Our target was a KTSC domain-containing protein from a Verrucomicrobiota bacterium.

Target sequence: MNMYAHPVKLAAVDAEMFESVGYVDGSRSLFIKFRNAPALCFEKVPRFRYQGLLAAPRKDAYYKTFIKDQFIAKAVEFPAAG

Starting antibody Fv, with heavy (HC) and light (LC) chains each numbered sequentially: VH: EVQLQQSGPELVQPGASVKISCKTSGYDFTSHYMHWVKQSHGKSLEWIGGIYPRNGDTSYKQSFKDKATLTVDKSSSTAYMELNSLTSEDSAVYYCATWNTTYWGQGTLVTVSA VL: DILLTQSPAILSVSPGERVSFSCRASQSIGFNLHWFQQRINGSPRLLIEYVAIRESGIPSRFSGSGSGTDFTLTINSVESEDIADYYCQQRDDISMTFGSGTKLEIK

A model of the two together, with the target as the first chain:
Amino acid sequence: MNMYAHPVKLAAVDAEMFESVGYVDGSRSLFIKFRNAPALCFEKVPRFRYQGLLAAPRKDAYYKTFIKDQFIAKAVEFPAAG
Amino acid sequence: EVQLQQSGPELVQPGASVKISCKTSGYDFTSHYMHWVKQSHGKSLEWIGGIYPRNGDTSYKQSFKDKATLTVDKSSSTAYMELNSLTSEDSAVYYCATWNTTYWGQGTLVTVSA
Amino acid sequence: DILLTQSPAILSVSPGERVSFSCRASQSIGFNLHWFQQRINGSPRLLIEYVAIRESGIPSRFSGSGSGTDFTLTINSVESEDIADYYCQQRDDISMTFGSGTKLEIK
């Protein structure tokens, strides 16, 4: 079971299900921090999907349509912000 | 919308084999594992195995390795599970489910009559 | 193999009451614990994934908590439609395990 514990810059977003998202180009990893829940790392996500999520007027719907059922996810822990 | 439609119920004799189908639609079938789960009457859910349709790679729970065979037909987006050498212990409902277990087929009842 | 132990086997409560379902893993599974509802004659329905992430369409009265080995599903005000069996599941990249289930009855 893979746990990601490394610094990833997350951008705050206006969504009901999640509070912030981040992307790492090298690994093609999309990180989503859900409200009152663990963060998930989605694997092999093209950058345009991350950009689309940021640009979407209804981010929860974008996530459900283009992310949730399209890419494998793993739970991750982030260090506490210092 | 994602749909998983399974073949109908089977009534079979001990020693026979049965092949259950799971036709999928609404997502990219070849890019995601498909899983199979057994549920005996009044009992919990038991994972049987999974298959990656793009290349046919399979993984099985050890207890099902010699019982179940998973295959796919990519052209019809259909997954199959064959159960061999049936006994009364194989009587159960069998489900197919997507890799994230968000979507499940309706179940296929297999009854092995003595 | 990872074992998931659910307790109790049966919960019997009145409408409007809070109920909690327990799931215990034989070894640490981090946050990789998911909850399902199964009504009579129905397929399993994913309620919550990764401990606390509610699936689309699941009422807010359902919540989950825990990490490591001890996990809880809570319905903060039980409704008659919640009559079902409830299962916990762990999964990694290619395998999964389900708990034995807890039956919810409403009296």
């Amino acid at each position: 079971m893979n746990m990601y514990a490394h610094p990833v810059k997350l951008a705050a977003v206006d969504a009901e299900m999640f509070e912030s998202v981040g992307y790492v180009d090298g690994s093609r990893s999309l990180f989503i921090k859900f409200r009152n829940a663990p963060a998930l790392c989605f694997e092999k996500v093209p950058r345009f999907r991350y950009q689309g999520l940021l640009a979407a007027p209804r981010k929860d719907a974008y996530y459900k349509t283009f992310i949730k059922d399209q890419f494998i996810a793993k739970a991750v822990e982030f260090p506490a912000a210092g | 919308e994602v749909q998983l439609q399974q073949s109908g119920p089977e009534l079979v004799q001990p020693g026979a084999s049965v092949k259950i189908s799971c036709k999928t639609s609404g997502y990219d079938f070849t890019s995601h594992y498909m899983h199979w789960v057994k549920q005996s009457h009044g009992k919990s859910l038991e994972w049987i195995g999974g298959i990656y349709p793009r290349n046919g790679d399979t993984s099985y729970k050890q207890s099902f390795k010699d019982k179940a065979t998973l295959t796919v037909d990519k052209s019809s987006s259909t997954a199959y599970m064959e159960l061999n050498s049936l006994t009364s212990e194989d009587s159960a409902v069998y489900y197919c489910a997507t890799w994230n277990t968000t979507y499940w087929g309706q179940g296929t009842l297999v009854t092995v009559s003595a | 193999d990872i074992l998931l132990t659910q307790s109790p086997a049966i919960l019997s409560v009145s409408p409007g009451e809070r109920v909690s379902f327990s799931c215990r893993a034989s070894q640490s599974i981090g946050f990789n614990l998911h909850w399902f509802q199964q009504r009579i004659n129905g397929s399993p329905r994913l309620l919550i994934e990764y401990v606390a992430i509610r699936e689309s369409g699941i009422p807010s009265r359902f919540s989950g908590s825990g990490s490591g080995t001890d996990f809880t599903l809570t319905i903060n005000s039980v409704e008659s439609e919640d009559i079902a069996d409830y299962y916990c599941q762990q999964r990694d990249d290619i395998s999964m395990t389900f708990g034995s289930g807890t039956k919810l009855e409403i009296k």

Every structure and binding effect described here was inferred by computation, and none was observed in an experiment.

If the binder underwent HC H32->S/LC Y50->F, its complex with the target was predicted to form about as readily as before. HC H32 had rested against the target's Q70 and hydrogen-bonded to its backbone, whereas serine only grazed target D69. LC Y50 had lain on target L40 and A75, with a hydrogen bond to the backbone of A73. Phenylalanine, lacking the hydroxyl, gave up that bond but packed along L40, A73, K74 and A75. Nearby, HC W99 shifted from target D69 to F71 and I72, and HC Y103 lost its bond to D69. Gains in packing may have offset the polar losses, and the starting design remained the incumbent.

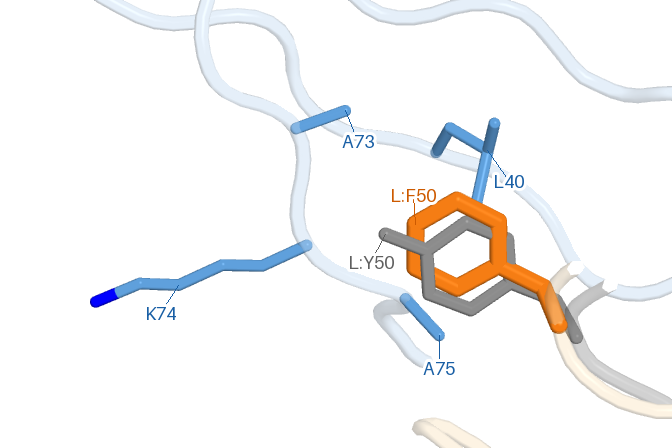
LC Y50->F beside target L40, A73, K74 and A75, with the old side chain in gray, the new one in orange and the target's residues in blue. Here and below, any dashes link polar atoms that lie close in one sampled model; the text follows the consensus of the predictions, so the two can differ.

Applied to the incumbent, HC W99->D/LC E55->T strongly disfavored predicted binding. HC W99 had packed against target D69, and LC E55 had formed a salt bridge with target K68. The mutant could not be placed reliably on the target, so we had no new contacts to read. Chemistry suggested possible problems on both chains: aspartate would put a negative charge near D69, and threonine could not supply the charge that paired with K68. We could not divide the blame, and neither edit was kept.

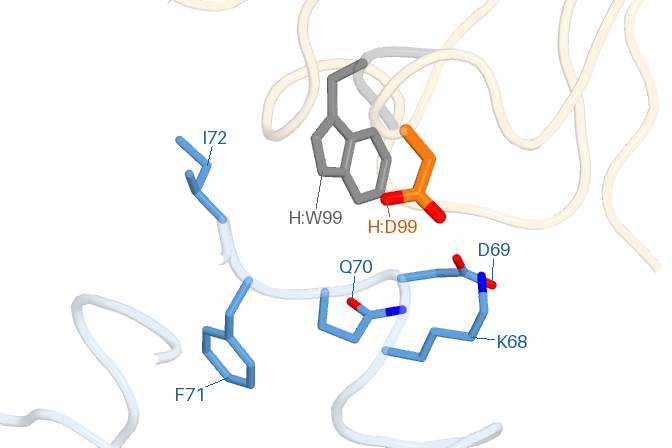
HC W99->D, with the mutant laid onto the earlier design's pose, near target K68, D69, Q70, F71 and I72.

Carrying HC H32->S/LC D93->E, the binder formed a modelled interaction that roughly matched the incumbent's. The serine had no lasting contact where histidine had held target Q70. LC D93 had made a salt bridge with target K74, but the longer glutamate lay against I72 and approached the like-charged E43. Those changes looked costly, yet HC W99 again left target D69, this time for F71, I72 and A73, which may have compensated. The incumbent stayed.

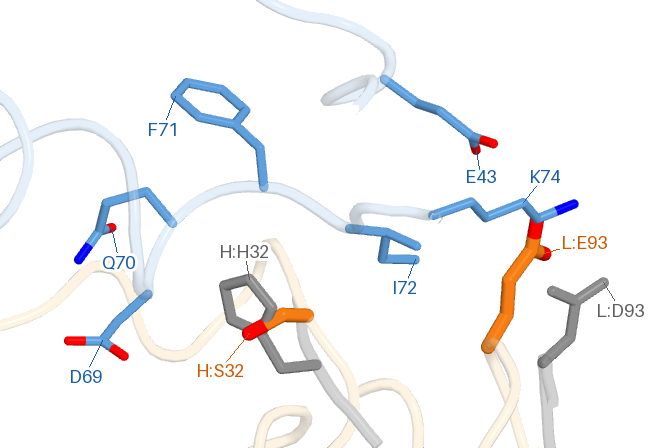
LC D93->E and HC H32->S among target E43, D69, Q70, F71, I72 and K74.

Our calculations indicated that HC Y52->L/LC Y50->F favored complex formation. HC position 52 made no persistent contact with the target as either tyrosine or leucine. LC F50 again traded a backbone hydrogen bond for broader packing over target L40, A73, K74 and A75, while HC H32 stopped packing on Q70. A plain aromatic ring plausibly suited that largely nonpolar patch. However, the same edit had been part of a neutral pair earlier, and the leucine could have acted indirectly, so the credit belonged to the pair. This mutant became the incumbent.

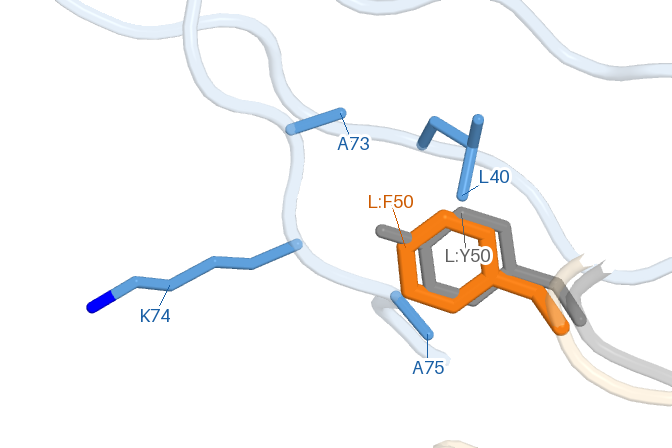
LC Y50->F against target L40, A73, K74 and A75.

For the LC F31->D/LC I53->L mutant, predicted affinity fell sharply relative to the incumbent. LC F31 had covered target P38, A75 and E77, and LC I53 had nestled against F34, A37 and L40. No dependable bound arrangement emerged for the mutant. Aspartate would have replaced a greasy ring with a negative charge near E77, and leucine, though as hydrophobic as isoleucine, branches differently and might have fitted poorly. Either could have been responsible, and we kept neither.

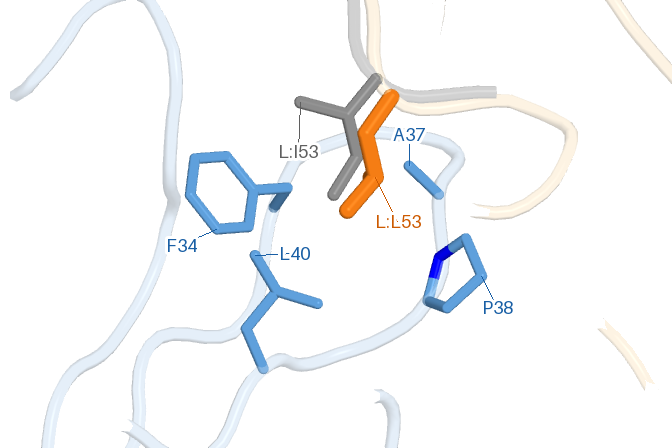
LC I53->L, with the mutant laid onto the earlier design's pose, near target F34, A37, P38 and L40.

So here was the deal with HC Y33->I/LC F50->Y: it was predicted to bind the target worse. HC position 33 had no stable target contact before or after. The restored LC tyrosine regained its bond to the backbone of target A73 but packed only on L40 and A75, and HC W99 lost touch with Q70. That fitted the idea that broad packing at LC 50 was worth more than the hydrogen bond, although an indirect cost from the isoleucine remained possible. The incumbent held.

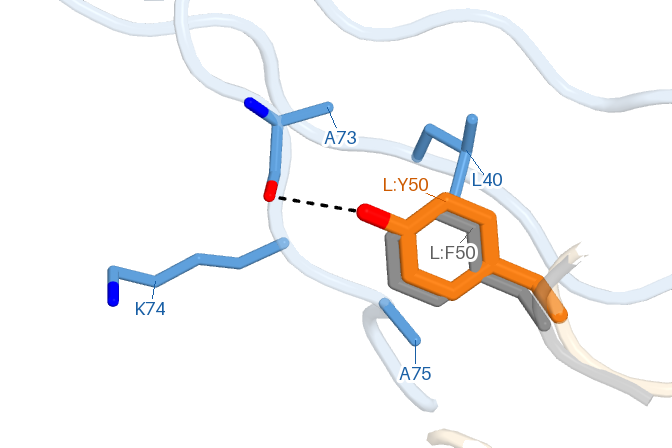
LC F50->Y alongside target L40, A73, K74 and A75.

If the binder underwent LC F31->V, the complex was expected to form about as readily as the incumbent's. Valine kept the contact with target P38 and let go of A75 and E77. Because this edit came alone, we could infer that the ring's extra reach added little and that a small hydrophobic group on the proline sufficed. It also suggested that the earlier trouble with LC F31->D/LC I53->L involved more than losing the ring. The incumbent kept its phenylalanine.

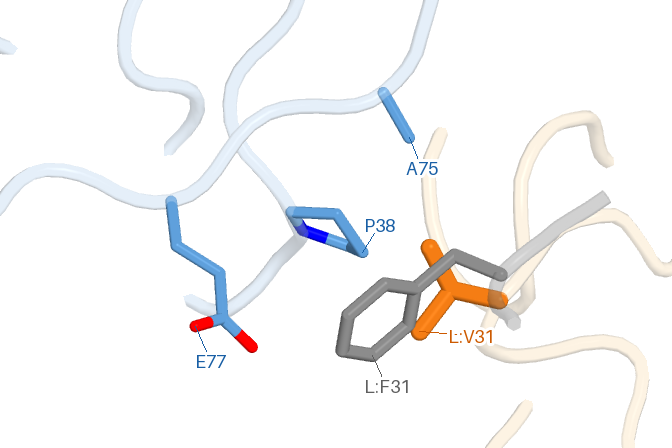
LC F31->V near target P38, A75 and E77.

Applied to the incumbent, HC H32->S/LC A52->M disfavored binding in the model. Methionine extended the alanine's contact with target A37 to include P38, but serine dropped the histidine's bond to the Q70 backbone and only brushed D69 and Q70. HC W99 moved from target Q70 toward F71, I72 and A73, and the salt bridge between LC D93 and target K74 disappeared. The lost polar contacts may have outweighed the added packing, though we could not pin that on either edit. Both were set aside.

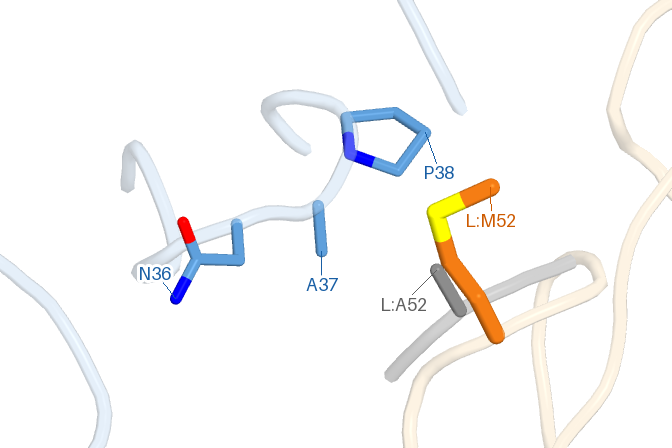
LC A52->M next to target N36, A37 and P38.

Carrying HC W99->T, the binder formed a predicted interaction stronger than the incumbent's. Tryptophan had leaned on target D69 and Q70. The much smaller threonine hydrogen-bonded to the backbone of D69 and packed on D69 and I72. Its neighbors rearranged too: HC T98 bonded to target D69, HC Y33 reached I72, and HC H32 exchanged its bond to the Q70 backbone for packing, while HC N100 and Y103 lost their bonds to D69. With both a hydroxyl and a methyl group, threonine probably suited a surface where exposed backbone lay beside a hydrophobic side chain. It became part of the new incumbent.

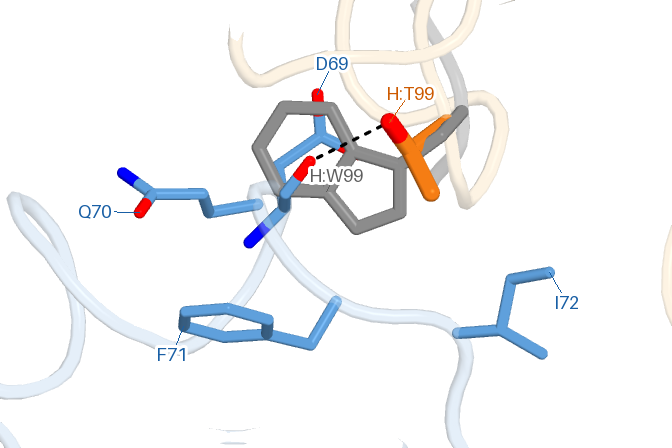
HC W99->T, with the old binder laid onto the new pose, beside target D69, Q70, F71 and I72.

Our calculations indicated that HC H32->S, now on its own, favored complex formation. In the incumbent, histidine packed on target D69 and Q70 and bonded to the D69 backbone. Serine instead hydrogen-bonded to Q70. HC T99 shifted its packing from target D69 to F71, and HC N100 gained a bond to the backbone of A73. In the earlier mutants, all with tryptophan at HC 99, this serine had never found a firm partner. Its value therefore seemed to depend on its surroundings, perhaps because small residues at both sites let the heavy-chain loops settle closer. We carried it forward.

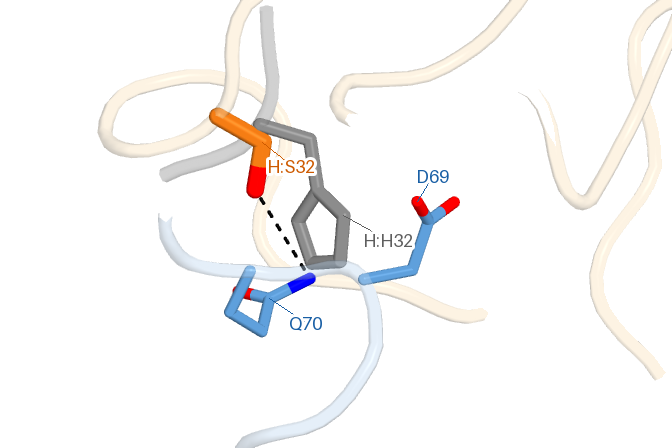
HC H32->S with target D69 and Q70.

For the LC A52->L/LC D93->E mutant, computed affinity rose relative to the incumbent. Alanine had by now been only skimming target N36 and A37, whereas leucine packed on A37 and P38. LC position 93 sat near the like-charged target E43 both before and after, so its contacts offered no explanation. Filling the space over a nonpolar alanine and proline was the likelier source of the gain, but leucine was not tested alone, and methionine had reached the same residues in a mutant that fared worse. Both edits entered the incumbent.

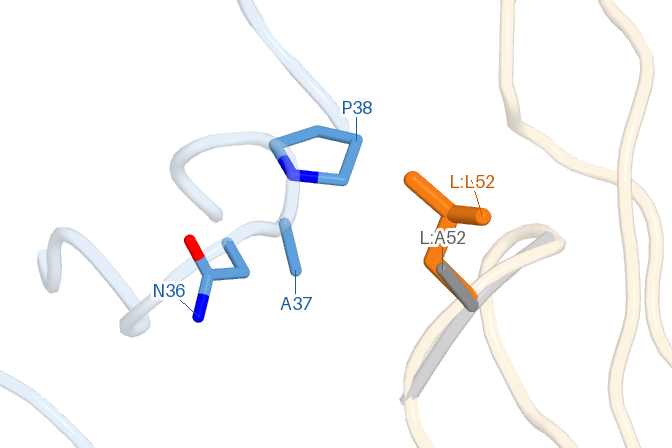
LC A52->L near target N36, A37 and P38.

So here was the deal with HC T99->Y: it was predicted to bind far worse. Tyrosine still packed on target F71 and I72, but it lost Q70, and threonine's bond to the D69 backbone gave way to a bond from the binder's own backbone to D69. HC Y33 came off target I72 and HC N100 lost the A73 backbone. New contacts from HC T98, T101 and T102 around target K68 and D69 evidently did not make up for this. Tryptophan had been tolerated in earlier designs, but threonine had improved on it, and a large ring now seemed to disrupt the fit around the smaller residue. Threonine stayed.

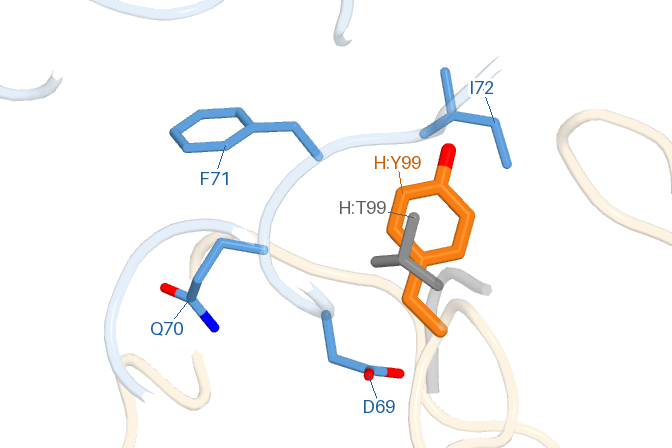
HC T99->Y beside target D69, Q70, F71 and I72.

If the binder underwent HC T98->I/LC N32->R, its complex was predicted to form less readily. Isoleucine could only pack against target D69, where threonine had offered a hydrogen bond. Arginine found no regular partner, whereas asparagine had bonded to the backbone of target A75. HC T102 and Y103 picked up contacts with target K64, K68 and D69, apparently too little to compensate. Each edit removed a short polar side chain that had been bonded to the target, so either might have hurt. The incumbent was unchanged.

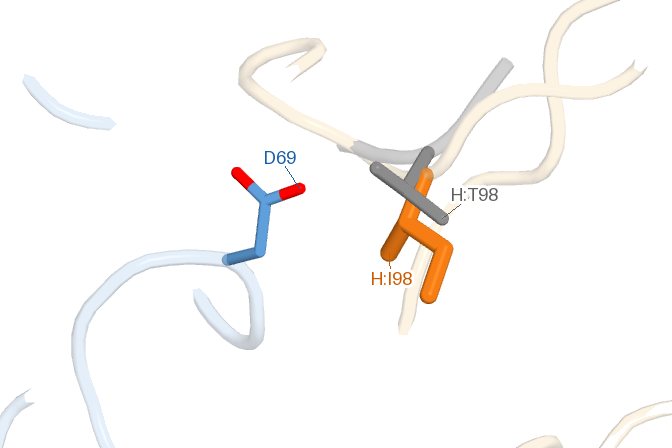
HC T98->I next to target D69.

Applied to the incumbent, HC T99->P/LC F50->Y disfavored computed binding. Proline packed on target D69, Q70 and I72, but it has no hydrogen-bond donor, and it lost both the D69 backbone bond and the F71 contact. This time LC tyrosine kept all of phenylalanine's packing and added the bond to the target's A73 backbone. Elsewhere, HC N100 lost the target's K68 backbone and LC I53 left L40, while HC N100 gained I72 and HC T102 gained a bond to D69. The contacts made proline the more natural suspect without proving it. Neither edit was retained.

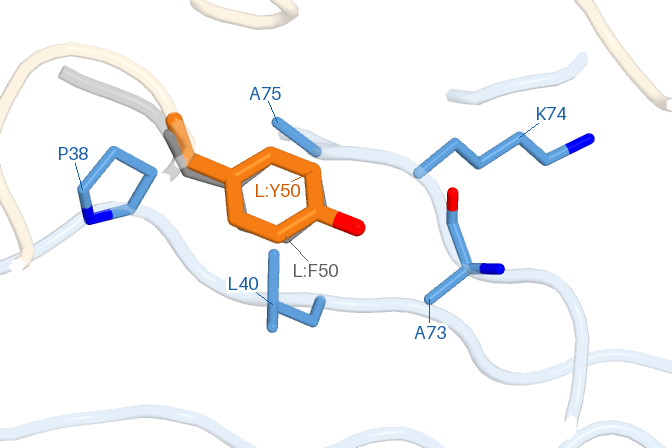
LC F50->Y among target P38, L40, A73, K74 and A75.

Carrying HC S32->H/LC L52->A, the binder formed a much weaker predicted interaction than the incumbent did. Both edits restored starting residues. Histidine packed on target Q70 without serine's hydrogen bond, and alanine no longer held on to A37 or P38. The result agreed with the earlier gain from serine alone and was consistent with a useful role for leucine, though it did not separate their shares. The incumbent stood.

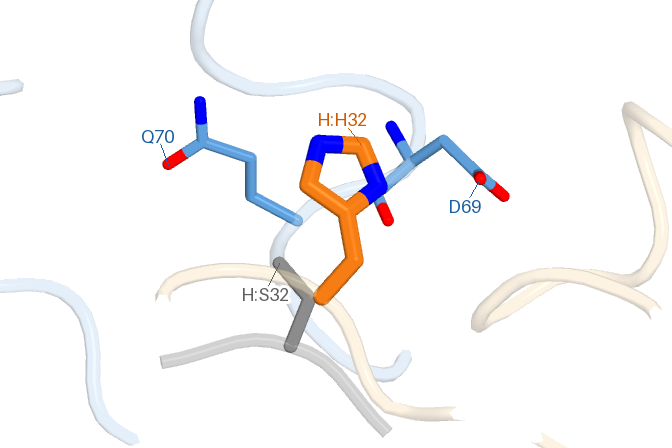
HC S32->H with target D69 and Q70.

That incumbent was the best design overall, carrying HC H32->S/HC Y52->L/HC W99->T/LC Y50->F/LC A52->L/LC D93->E. It was predicted to bind far better than the starting design, with a confidently modelled interface.

Final sequence: VH: EVQLQQSGPELVQPGASVKISCKTSGYDFTSSYMHWVKQSHGKSLEWIGGILPRNGDTSYKQSFKDKATLTVDKSSSTAYMELNSLTSEDSAVYYCATTNTTYWGQGTLVTVSA VL: DILLTQSPAILSVSPGERVSFSCRASQSIGFNLHWFQQRINGSPRLLIEFVLIRESGIPSRFSGSGSGTDFTLTINSVESEDIADYYCQQRDEISMTFGSGTKLEIK

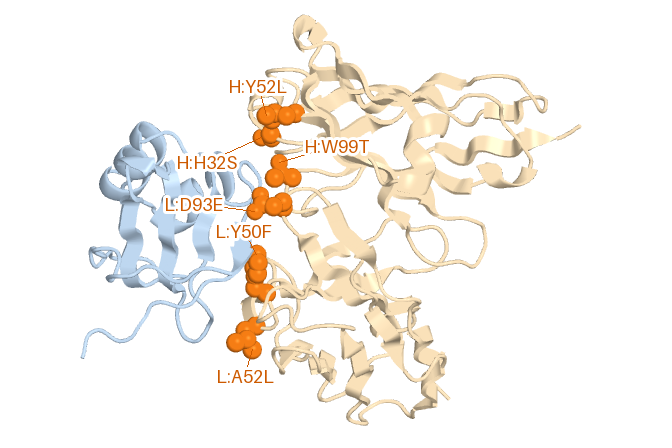
The whole final complex, with the target in pale blue, the binder in pale orange and the side chains that differ from the start as orange spheres.

So what did this target want from a binder? Along its stretch from K68 to A73, the predictions favored small, polar heavy-chain residues. The clearest cases were threonine at HC 99, which bonded to the D69 backbone while packing on Q70, F71 and I72, and then serine at HC 32, which bonded to Q70. HC T98, N100 and T102 completed that hydrogen-bond network, HC Y33 covered target I72, and the acidic LC E49 and E55 paired with target K68.

Over the target's F34, A37, P38, L40 and A73 to A75, the predictions favored hydrophobic light-chain residues: phenylalanine at LC 50, leucine at LC 52 and the original isoleucine at LC 53, although none was tested alone. Either phenylalanine or valine served at LC 31, and LC N32 supplied a bond to the target's A75 backbone. HC L52 and LC E93 came along in improved pairs with no evident contribution of their own, and the latter still sat near the like-charged target E43.

The predictions argued most directly against a large aromatic ring at HC 99. With less certainty, because those edits came in pairs, they also argued against proline there, against aspartate at HC 99 or LC 31 near the target's acidic residues, and against giving up the polar partners of target K68, D69 and A75.